Side-chain replacements in a nanobody against a bacterial integration host factor-like protein

The target is a bacterial integration host factor-like helix-two turn-helix domain-containing protein.

Target sequence, possibly one domain of the protein: MPNDQLRYSKQISDQGRERSVEVRRERAALKERLKAGEIAPVDVLNDESRAAAKIRMFAFLKNCPGVGAVGARTLLRALGLSETKTIRSLGPVQKARILTALEMIAGGVRVDRVAEIIMSER

Starting nanobody, numbered sequentially along the chain: QVQLVESGGGLVQAGGSLRLSCAASGFTFGSAVLAWFRRAPGKEREFVAAINLVRGLTYYTDSVKGRFTISRDHAKNTVSLQMNSLRPEDTAVYYCATFSLRLPKTYWGQGTRVTVSA

Backbone model:
């Protein structure tokens, strides 16, 4: 039975690899649905799954309808958020400011104007 | 169906105060932004103030900071704009609007006129 420990160790390692691939696949699927308008940004921000929690702010914002890469950088600057900050690390006030911005953008307010409004928070 | 109705406009002397109200129906104040915009004669509509209806965060354009206060009343499903130290340049039609990612469009009220005389 000398190889039973090796087989068990490889089996555990393969399960860990498969779980990691599943989370990446789920994260990619969430971003694609967000871009397609099939899931609302508020539902992604409040999704407690590992996949949603690991989405970085730049990737999240640029996939929101009406934002794009330039808009995402403009908003991150106005919000004072790092491009690499993850959804998991957001506090409820930060989430509320993000949603305020996205709601106005969806309502047709230009991204640069929304950035000015968001920066005016007292 | 969503409806927004503004009230509280009128004529006031410079330095005076007015309180605007926006009453919402067909819409629960729980996941949206309500904002006040204004349109002065011959000008484009401009942002005045906004409130996030979930957490109560507020935003103001620079020219009204310290003079205007936006607030909400969940029980009455209303949002108010208290306007103090009014100036002639505050003269405009004031509109409330609601923004929500869960609604198919932005909804606007019909406006309430505010006139500030010197």
């Amino acid at each position: 039975m000398p190889n039973d420990q090796l087989r068990y160790s490889k089996q555990i390692s393969d399960q860990g690899r498969e779980r990691s691939v599943e989370v990446r696949r789920e994260r990619a699927a969430l971003k694609e649905r967000l871009k397609a308008g099939e899931i609302a940004p508020v539902d992604v921000l409040n999704d407690e799954s590992r996949a949603a929690a690991k989405i970085r702010m730049f990737a999240f914002l640029k996939n929101c309808p009406g934002v794009g890469a330039v808009g995402a950088r403009t908003l991150l600057r106005a919000l004072g958020l790092s491009e690499t900050k993850t959804i998991r690390s957001l506090g409820p006030v930060q989430k509320a400011r993000i949603l305020t911005a996205l709601e106005m953008i969806a309502g047709g307010v230009r991204v640069d104007r929304v950035a000015e409004i968001i920066m005016s928070e007292r | 169906q969503v409806q927004l109705v503004e009230s509280g406009g009128g004529l006031v002397q410079a330095g005076g105060s007015l309180r605007l109200s926006c009453a919402a129906s067909g819409f629960t104040f729980g996941s949206a932004v309500l904002a006040w915009f204004r349109r002065a004669p011959g000008k484009e509509r401009e942002f005045v103030a906004a409130i996030n209806l979930v957490r109560g965060l507020t935003y103001y354009t620079d020219s009204v900071k310290g003079r205007f206060t936006i607030s909400r009343d969940h029980a009455k499903n209303t949002v108010s704009l208290q306007m103090n130290s009014l100036r002639p340049e505050d003269t405009a039609v004031y509109y409330c609007a609601t923004f929500s990612l869960r609604l198919p469009k932005t909804y606007w009220g019909q406006g309430t006129r505010v006139t500030v005389s010197a």

Every structure and binding outcome here is a computed prediction, not a measurement.

Candidate 1. Phe99Asp replaces a CDR3 ring that lies against the target's Glu103, Met104, Gly107 and Val109. The likely effect is that binding gets weaker than in the starting design. The variant cannot be placed reliably, but a carboxylate probably fits badly on a largely nonpolar patch beside a glutamate.

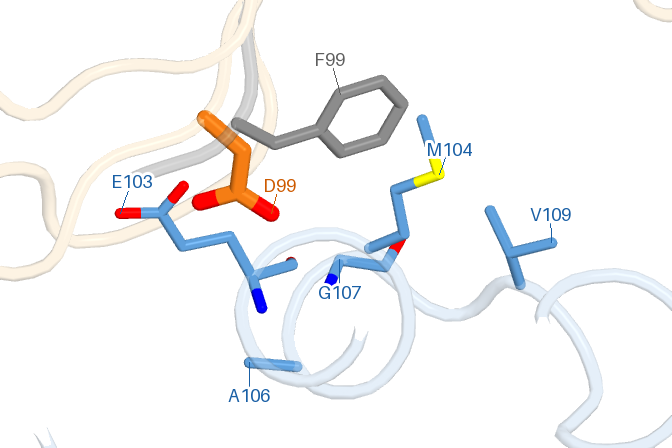
Phe99Asp laid onto the earlier pose, with the old side chain gray, the new one orange, and target residues including Glu103, Met104 and Val109 blue. Only one of the repeated predictions is pictured each time, with dashes for its possible hydrogen bonds; the text goes by what most predictions agree on, which may be fewer bonds.

Candidate 2. Asn52Val changes a CDR2 residue that hydrogen-bonds to the target's Thr100. As modeled, it appears to impair binding. No dependable complex emerges; valine's side chain cannot hydrogen-bond, and its branching may be awkward here.

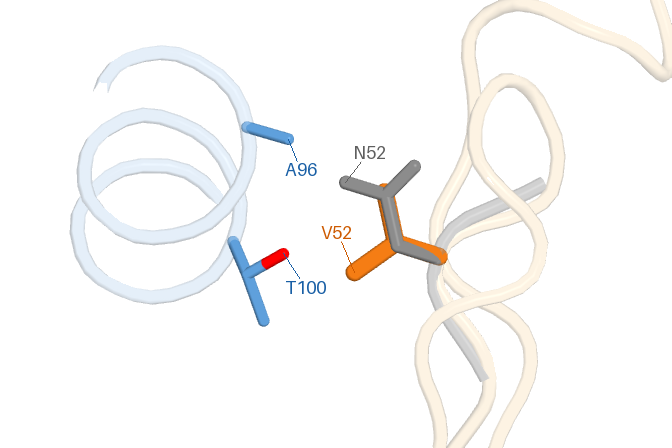
Asn52Val laid onto the earlier pose, beside target Ala96 and Thr100.

Candidate 3. Tyr59Asn replaces a CDR2 ring that spans the target's Thr100, Ile117, Ile118 and Glu121. The model suggests that this hinders recognition of the target. The new contacts are uncertain, but a short polar amide is unlikely to cover two isoleucines as a ring does.

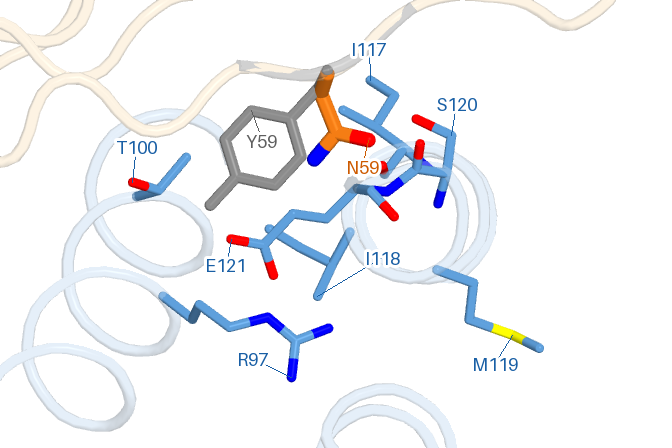
Tyr59Asn laid onto the earlier pose, near target Thr100, Ile117, Ile118 and Glu121.

Candidate 4. Leu57Tyr puts a ring in CDR2 where leucine rests against the target's Glu121. Compared with the best design so far, still the starting one, it lowers predicted affinity. The model finds no convincing arrangement, perhaps because tyrosine is too bulky for the space.

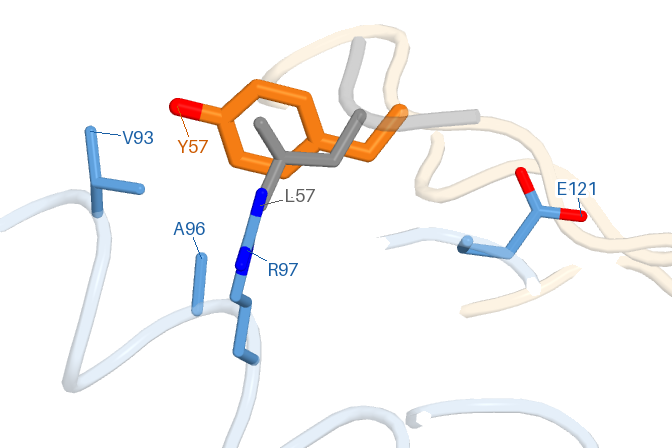
Leu57Tyr with target Val93, Ala96, Arg97 and Glu121.

Candidate 5. Leu101Phe enlarges a CDR3 side chain nestled among the target's Pro41, Leu102 and Glu103. For this replacement, computed binding is lower. The bound geometry is unresolved, but since both residues are hydrophobic, shape or size is the likelier cause.

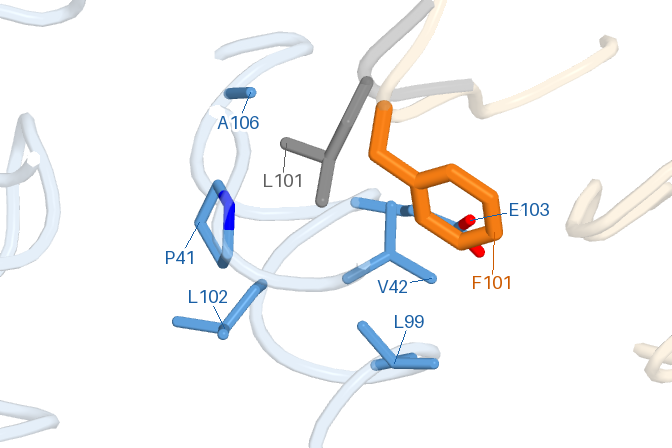
Leu101Phe laid onto the earlier pose, among target Pro41, Leu102 and Glu103.

Candidate 6. Leu57Val shortens the CDR2 leucine next to the target's Glu121. The expected effect is weaker binding. There is no trustworthy structure to inspect, though valine, which branches right beside the backbone, may fail to reproduce leucine's reach or the loop shape it allows.

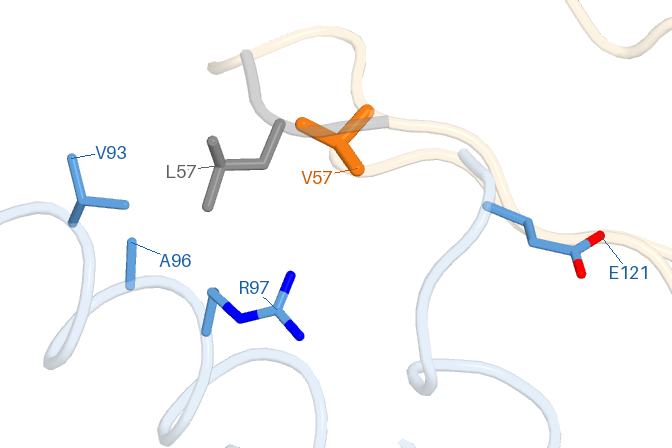
Leu57Val with target Val93, Ala96, Arg97 and Glu121.

Candidate 7. Arg55Met removes a charge from CDR2, where arginine lies against the target's Pro92 and Ala96. In the model it appears to enhance binding greatly, and it is carried forward. Methionine contacts target Val93 and Ala96, and the binder's Val33 picks up target Met104. This nonpolar stretch of helix probably prefers a flexible hydrophobic chain to a charge that is costly to shield from water.

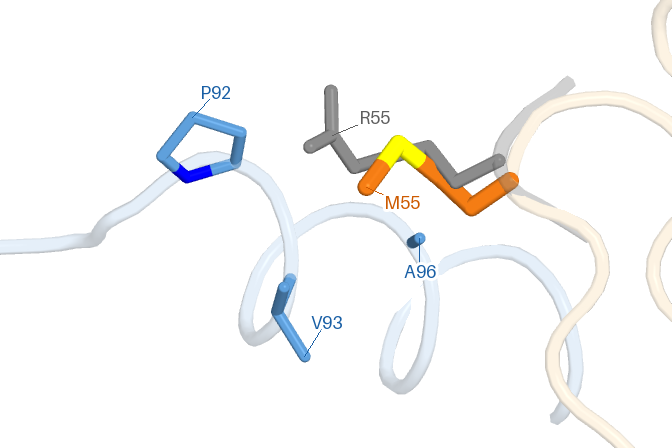
Arg55Met against target Pro92, Val93 and Ala96.

Candidate 8. Ser100Tyr enlarges a CDR3 residue that only grazes the target's Glu103. The model suggests that it severely hinders recognition relative to the Met55 design. Tyrosine finds no lasting partner. The binder's framework gains contacts with target Val109 and Arg113, but binder Val33 and Phe99 both lose target Met104, and binder Lys65 loses target Ser120. Accommodating the ring may shift how the nanobody sits.

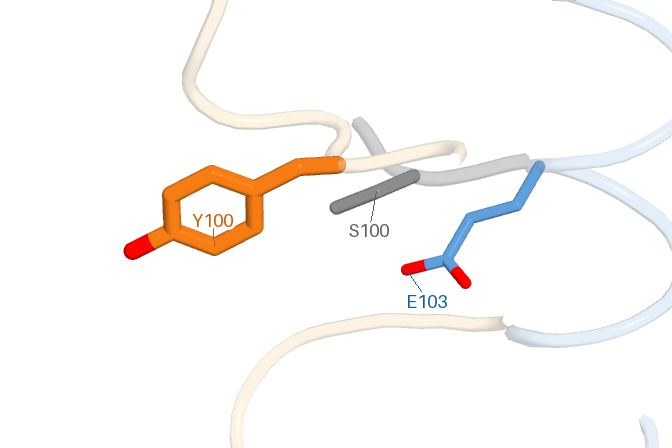
Ser100Tyr near target Glu103.

Candidate 9. Leu57Thr puts a small polar residue where the binder's leucine now lightly brushes the target's Val93, Ala96, Arg97 and Glu121. Against the best design so far, it sharply lowers predicted affinity. No reliable pose results, and such light contacts hardly explain the loss. Threonine shares valine's branching, so loop shape may be involved.

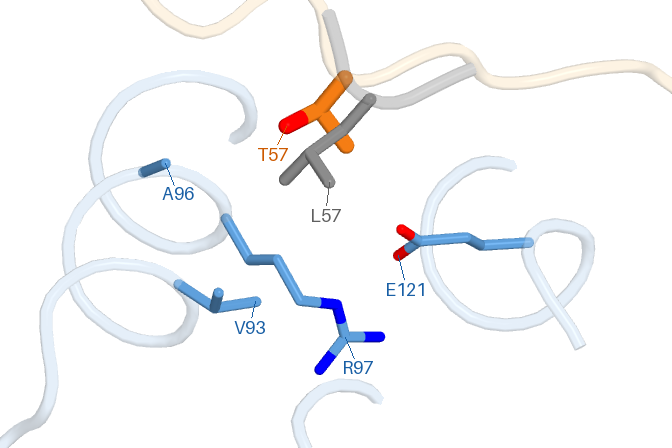
Leu57Thr with target Val93, Ala96, Arg97 and Glu121.

Candidate 10. Pro104Arg replaces a CDR3 proline that makes no persistent contact with the target. Computed binding is higher, and Arg104 joins Met55 in the best design so far. Arginine reaches Gly37 in a target loop. Binder Val33 gains a backbone hydrogen bond to target Glu103, while framework Phe37 meets target Val109 and framework Thr61 hydrogen-bonds to target Arg113. In exchange, binder Val33 leaves target Met104, and binder Tyr60 and Lys65 lose contacts with target Ser120. The benefit could come from arginine's reach or from freeing the backbone of proline's constraint.

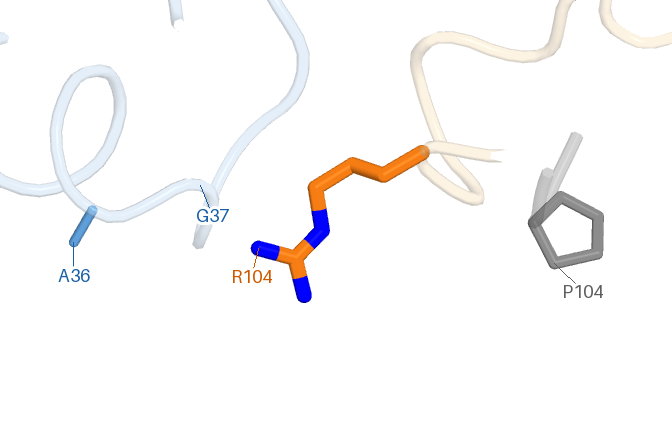
Pro104Arg near target Ala36 and Gly37, with the old binder laid onto the new pose.

Candidate 11. Arg102Tyr changes a CDR3 arginine that lies along the target's Ala40, Val42 and Asp43 and forms a salt bridge with the aspartate. The likely effect is that binding weakens. Tyrosine touches the same three residues but offers Asp43 only a hydrogen bond. Other contacts shift both ways, including loss of the bond from binder Thr61 to target Arg113, though the missing charge pair is the simplest explanation.

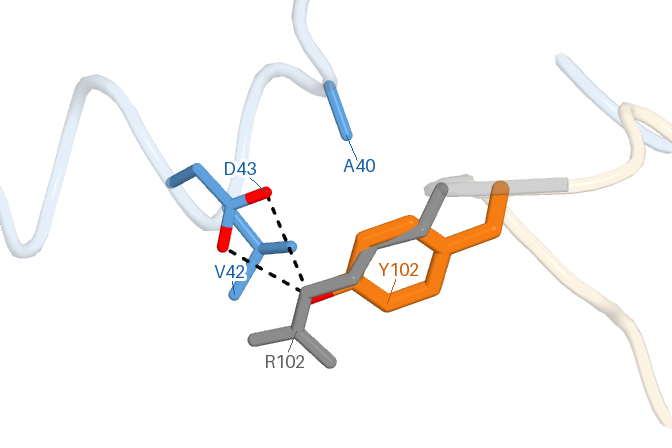
Arg102Tyr beside target Ala40, Val42 and Asp43.

Candidate 12. Phe99Arg puts a positive charge in place of the CDR3 ring, which now rests on the target's Glu103 and Gly107. As modeled, it appears to impair binding severely, and the complex has no well-defined pose. With aspartate also unfavorable, this site seems to need nonpolar packing more than either charge, despite the nearby glutamate.

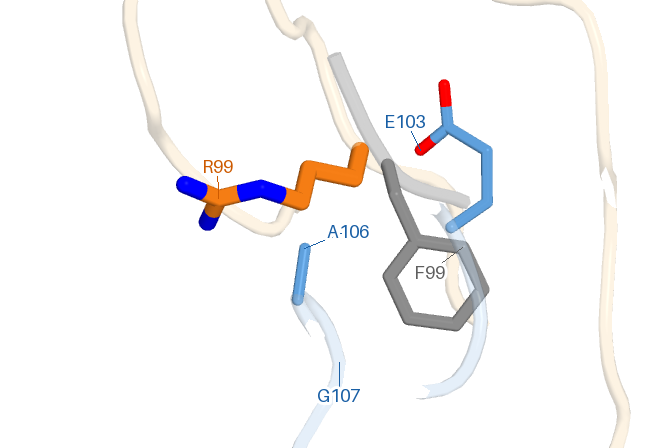
Phe99Arg with target Glu103, Ala106 and Gly107.

Candidate 13. Asn52Ser shortens the CDR2 residue hydrogen-bonded to the target's Thr100. The model suggests that recognition is essentially unaffected, and asparagine stays. Serine only skims target Ala96 and Thr100, so that hydrogen bond looks dispensable. Valine's earlier penalty may therefore reflect its shape or lack of polarity.

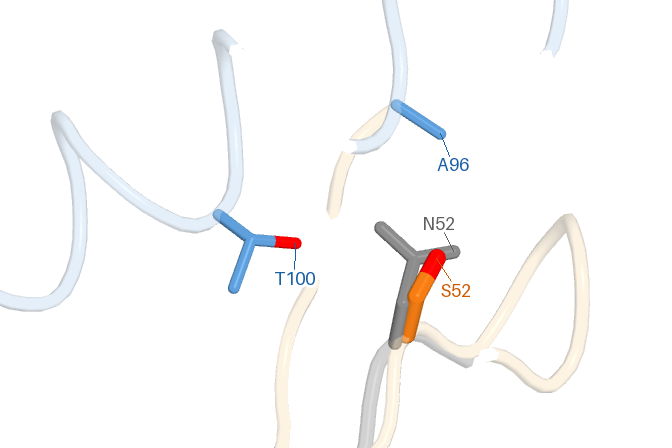
Asn52Ser beside target Ala96 and Thr100.

Candidate 14. Tyr59Phe removes the hydroxyl from the CDR2 ring covering the target's Thr100, Ile117, Ile118 and Glu121. Predicted affinity stays about level with the best design so far, which keeps tyrosine. Phenylalanine touches the same residues. Taken with the asparagine variant, this suggests that the ring does the work and the hydroxyl adds little.

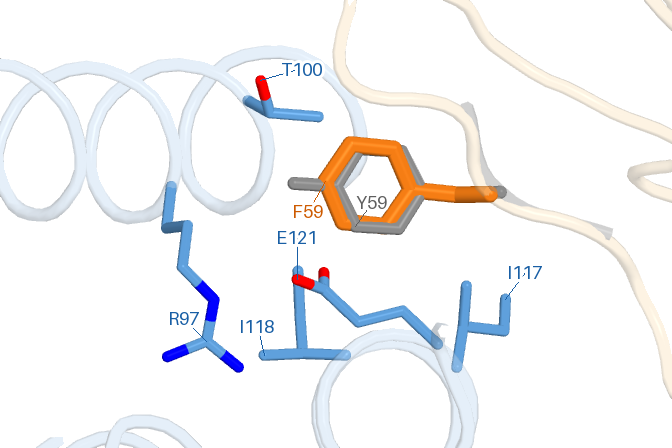
Tyr59Phe against target Thr100, Ile117, Ile118 and Glu121.

Candidate 15. Asn52His exchanges the CDR2 amide that bonds to the target's Thr100 for an imidazole ring. For this replacement, modeled binding is higher, and His52 is carried forward with Met55 and Arg104. Histidine gives up the hydrogen bond and settles against target Ala96, while binder Met55 gains target Pro92 and binder Tyr59 gains target Met104. A flat, polar ring may fill this space in a way that helps its CDR2 neighbors pack.

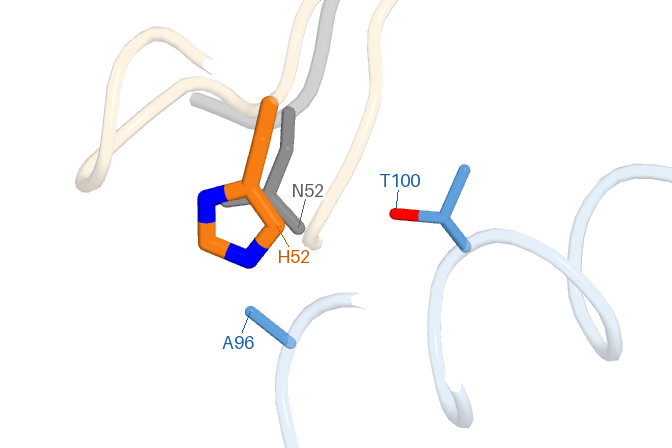
Asn52His beside target Ala96 and Thr100.

Candidate 16. Leu57Thr is now made alongside His52, with the binder's leucine just within reach of the target's Val93, Ala96 and Arg97. The expected effect is much weaker binding. Threonine contacts target Glu121 and binder Phe47 gains target Val109, so the contacts do not account for the result. Leucine may instead be supporting the conformation of CDR2.

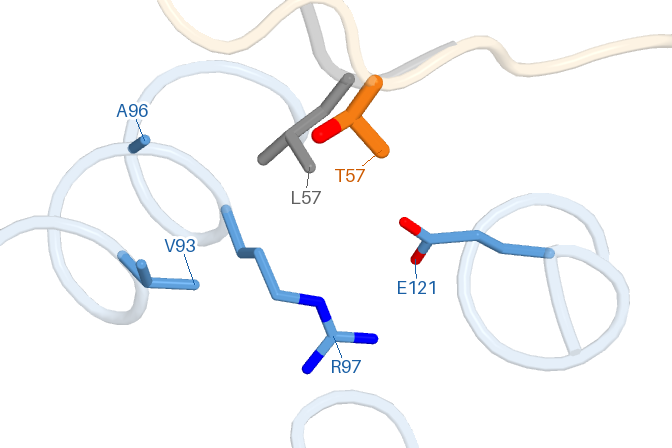
Leu57Thr near target Val93, Ala96, Arg97 and Glu121.

Candidate 17. Leu101Tyr replaces the CDR3 leucine lying against the target's Leu102 and Glu103. In the model it appears to impair binding greatly. Yet tyrosine touches target Ala40, Pro41 and Leu102 and hydrogen-bonds to the backbone of target Leu102 and Glu103. Further contacts form elsewhere, although binder Met55 loses target Pro92 and binder Phe99 moves from target Gly107 to Ala106. As with phenylalanine, a ring may be too large here, and extra contacts need not mean a better fit.

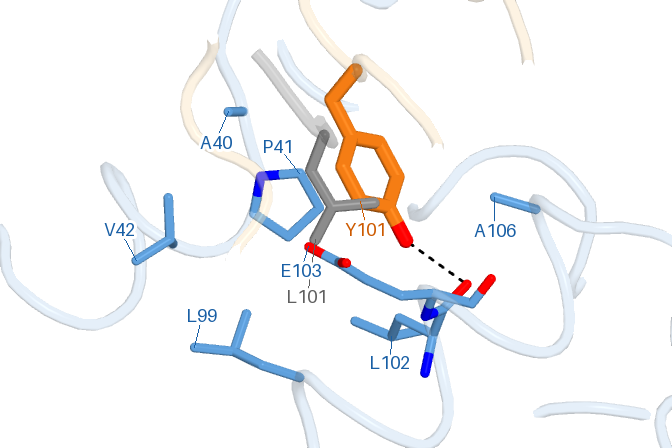
Leu101Tyr among target Ala40, Pro41, Leu102 and Glu103.

Candidate 18. His52Met swaps the CDR2 ring against the target's Ala96 for a flexible nonpolar chain. The model suggests that this strongly hinders recognition. Methionine still touches Ala96, but binder Tyr59 loses target Met104, a small change for so large an effect. Together with valine, it hints that this position prefers a polar side chain.

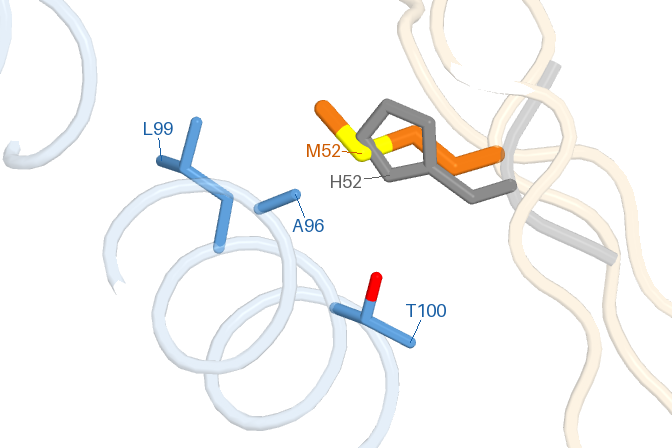
His52Met beside target Ala96, Leu99 and Thr100.

Candidate 19. Arg102Asp reverses the charge of the CDR3 residue that contacts the target's Ala40 and Val42 and pairs with its Asp43. Relative to the best design so far, it lowers predicted affinity by a wide margin. Aspartate holds no stable contact with the target, probably because it is both too short and repelled by Asp43.

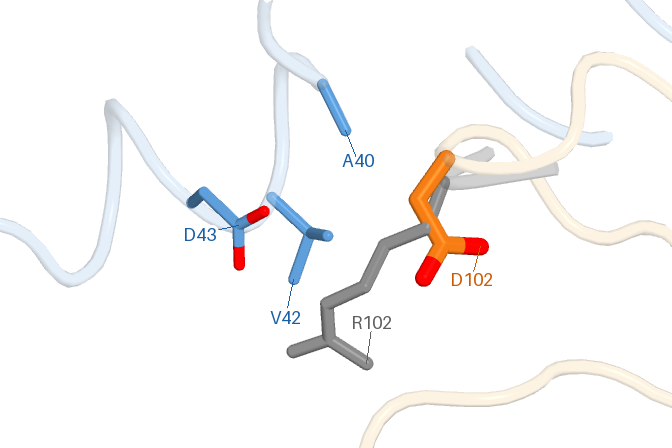
Arg102Asp near target Ala40, Val42 and Asp43.

The best design overall is candidate 15, which carries Asn52His+Arg55Met+Pro104Arg. It is predicted to bind far better than the starting design, and its interface is modeled with confidence.

Its sequence: QVQLVESGGGLVQAGGSLRLSCAASGFTFGSAVLAWFRRAPGKEREFVAAIHLVMGLTYYTDSVKGRFTISRDHAKNTVSLQMNSLRPEDTAVYYCATFSLRLRKTYWGQGTRVTVSA

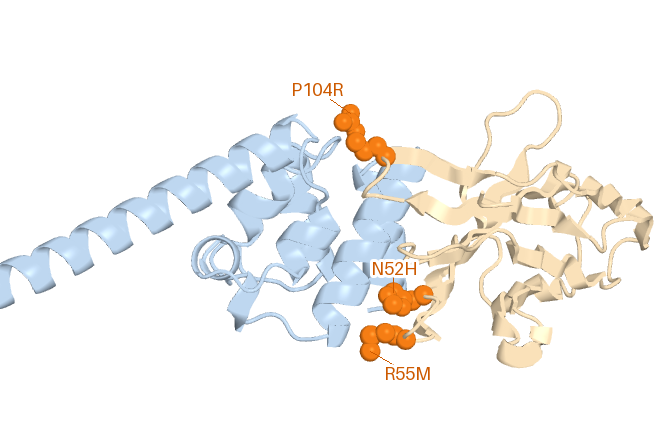
The whole final complex, with the target pale blue, the binder pale orange, and binder His52, Met55 and Arg104 as orange spheres.

The predictions favor a binder that covers the target's nonpolar helical surface with closely fitted side chains. In CDR2, that means methionine at 55 against target Pro92, Val93 and Ala96, a polar residue at 52, preferably histidine, against target Ala96, and leucine at 57 despite its sparse contacts. Position 59 needs an aromatic ring, tyrosine or phenylalanine, over target Thr100, Ile117 and Ile118.

In CDR3, they favor phenylalanine at 99 over target Glu103 and Gly107, a small residue such as serine at 100, and leucine at 101 against target Leu102. Arginine suits 102, where it pairs with target Asp43, and 104, where it reaches target Gly37. Around these positions, the CDR1 backbone at Ala32 and Val33 hydrogen-bonds to target Glu103. The framework adds Phe37 on target Val109, Phe47 on target Met104 and Ile117, Thr61 bonded to target Arg113, and Lys65 paired with target Glu121, although none of these supporting residues is tested by replacement.

The predictions argue against either charge at binder position 99, a small amide at 59, aromatic bulk at 57, 100 or 101, valine or threonine at 57, valine or methionine at 52, and arginine at 55. At 102, removing the positive charge is expected to weaken binding, and reversing it to weaken binding greatly.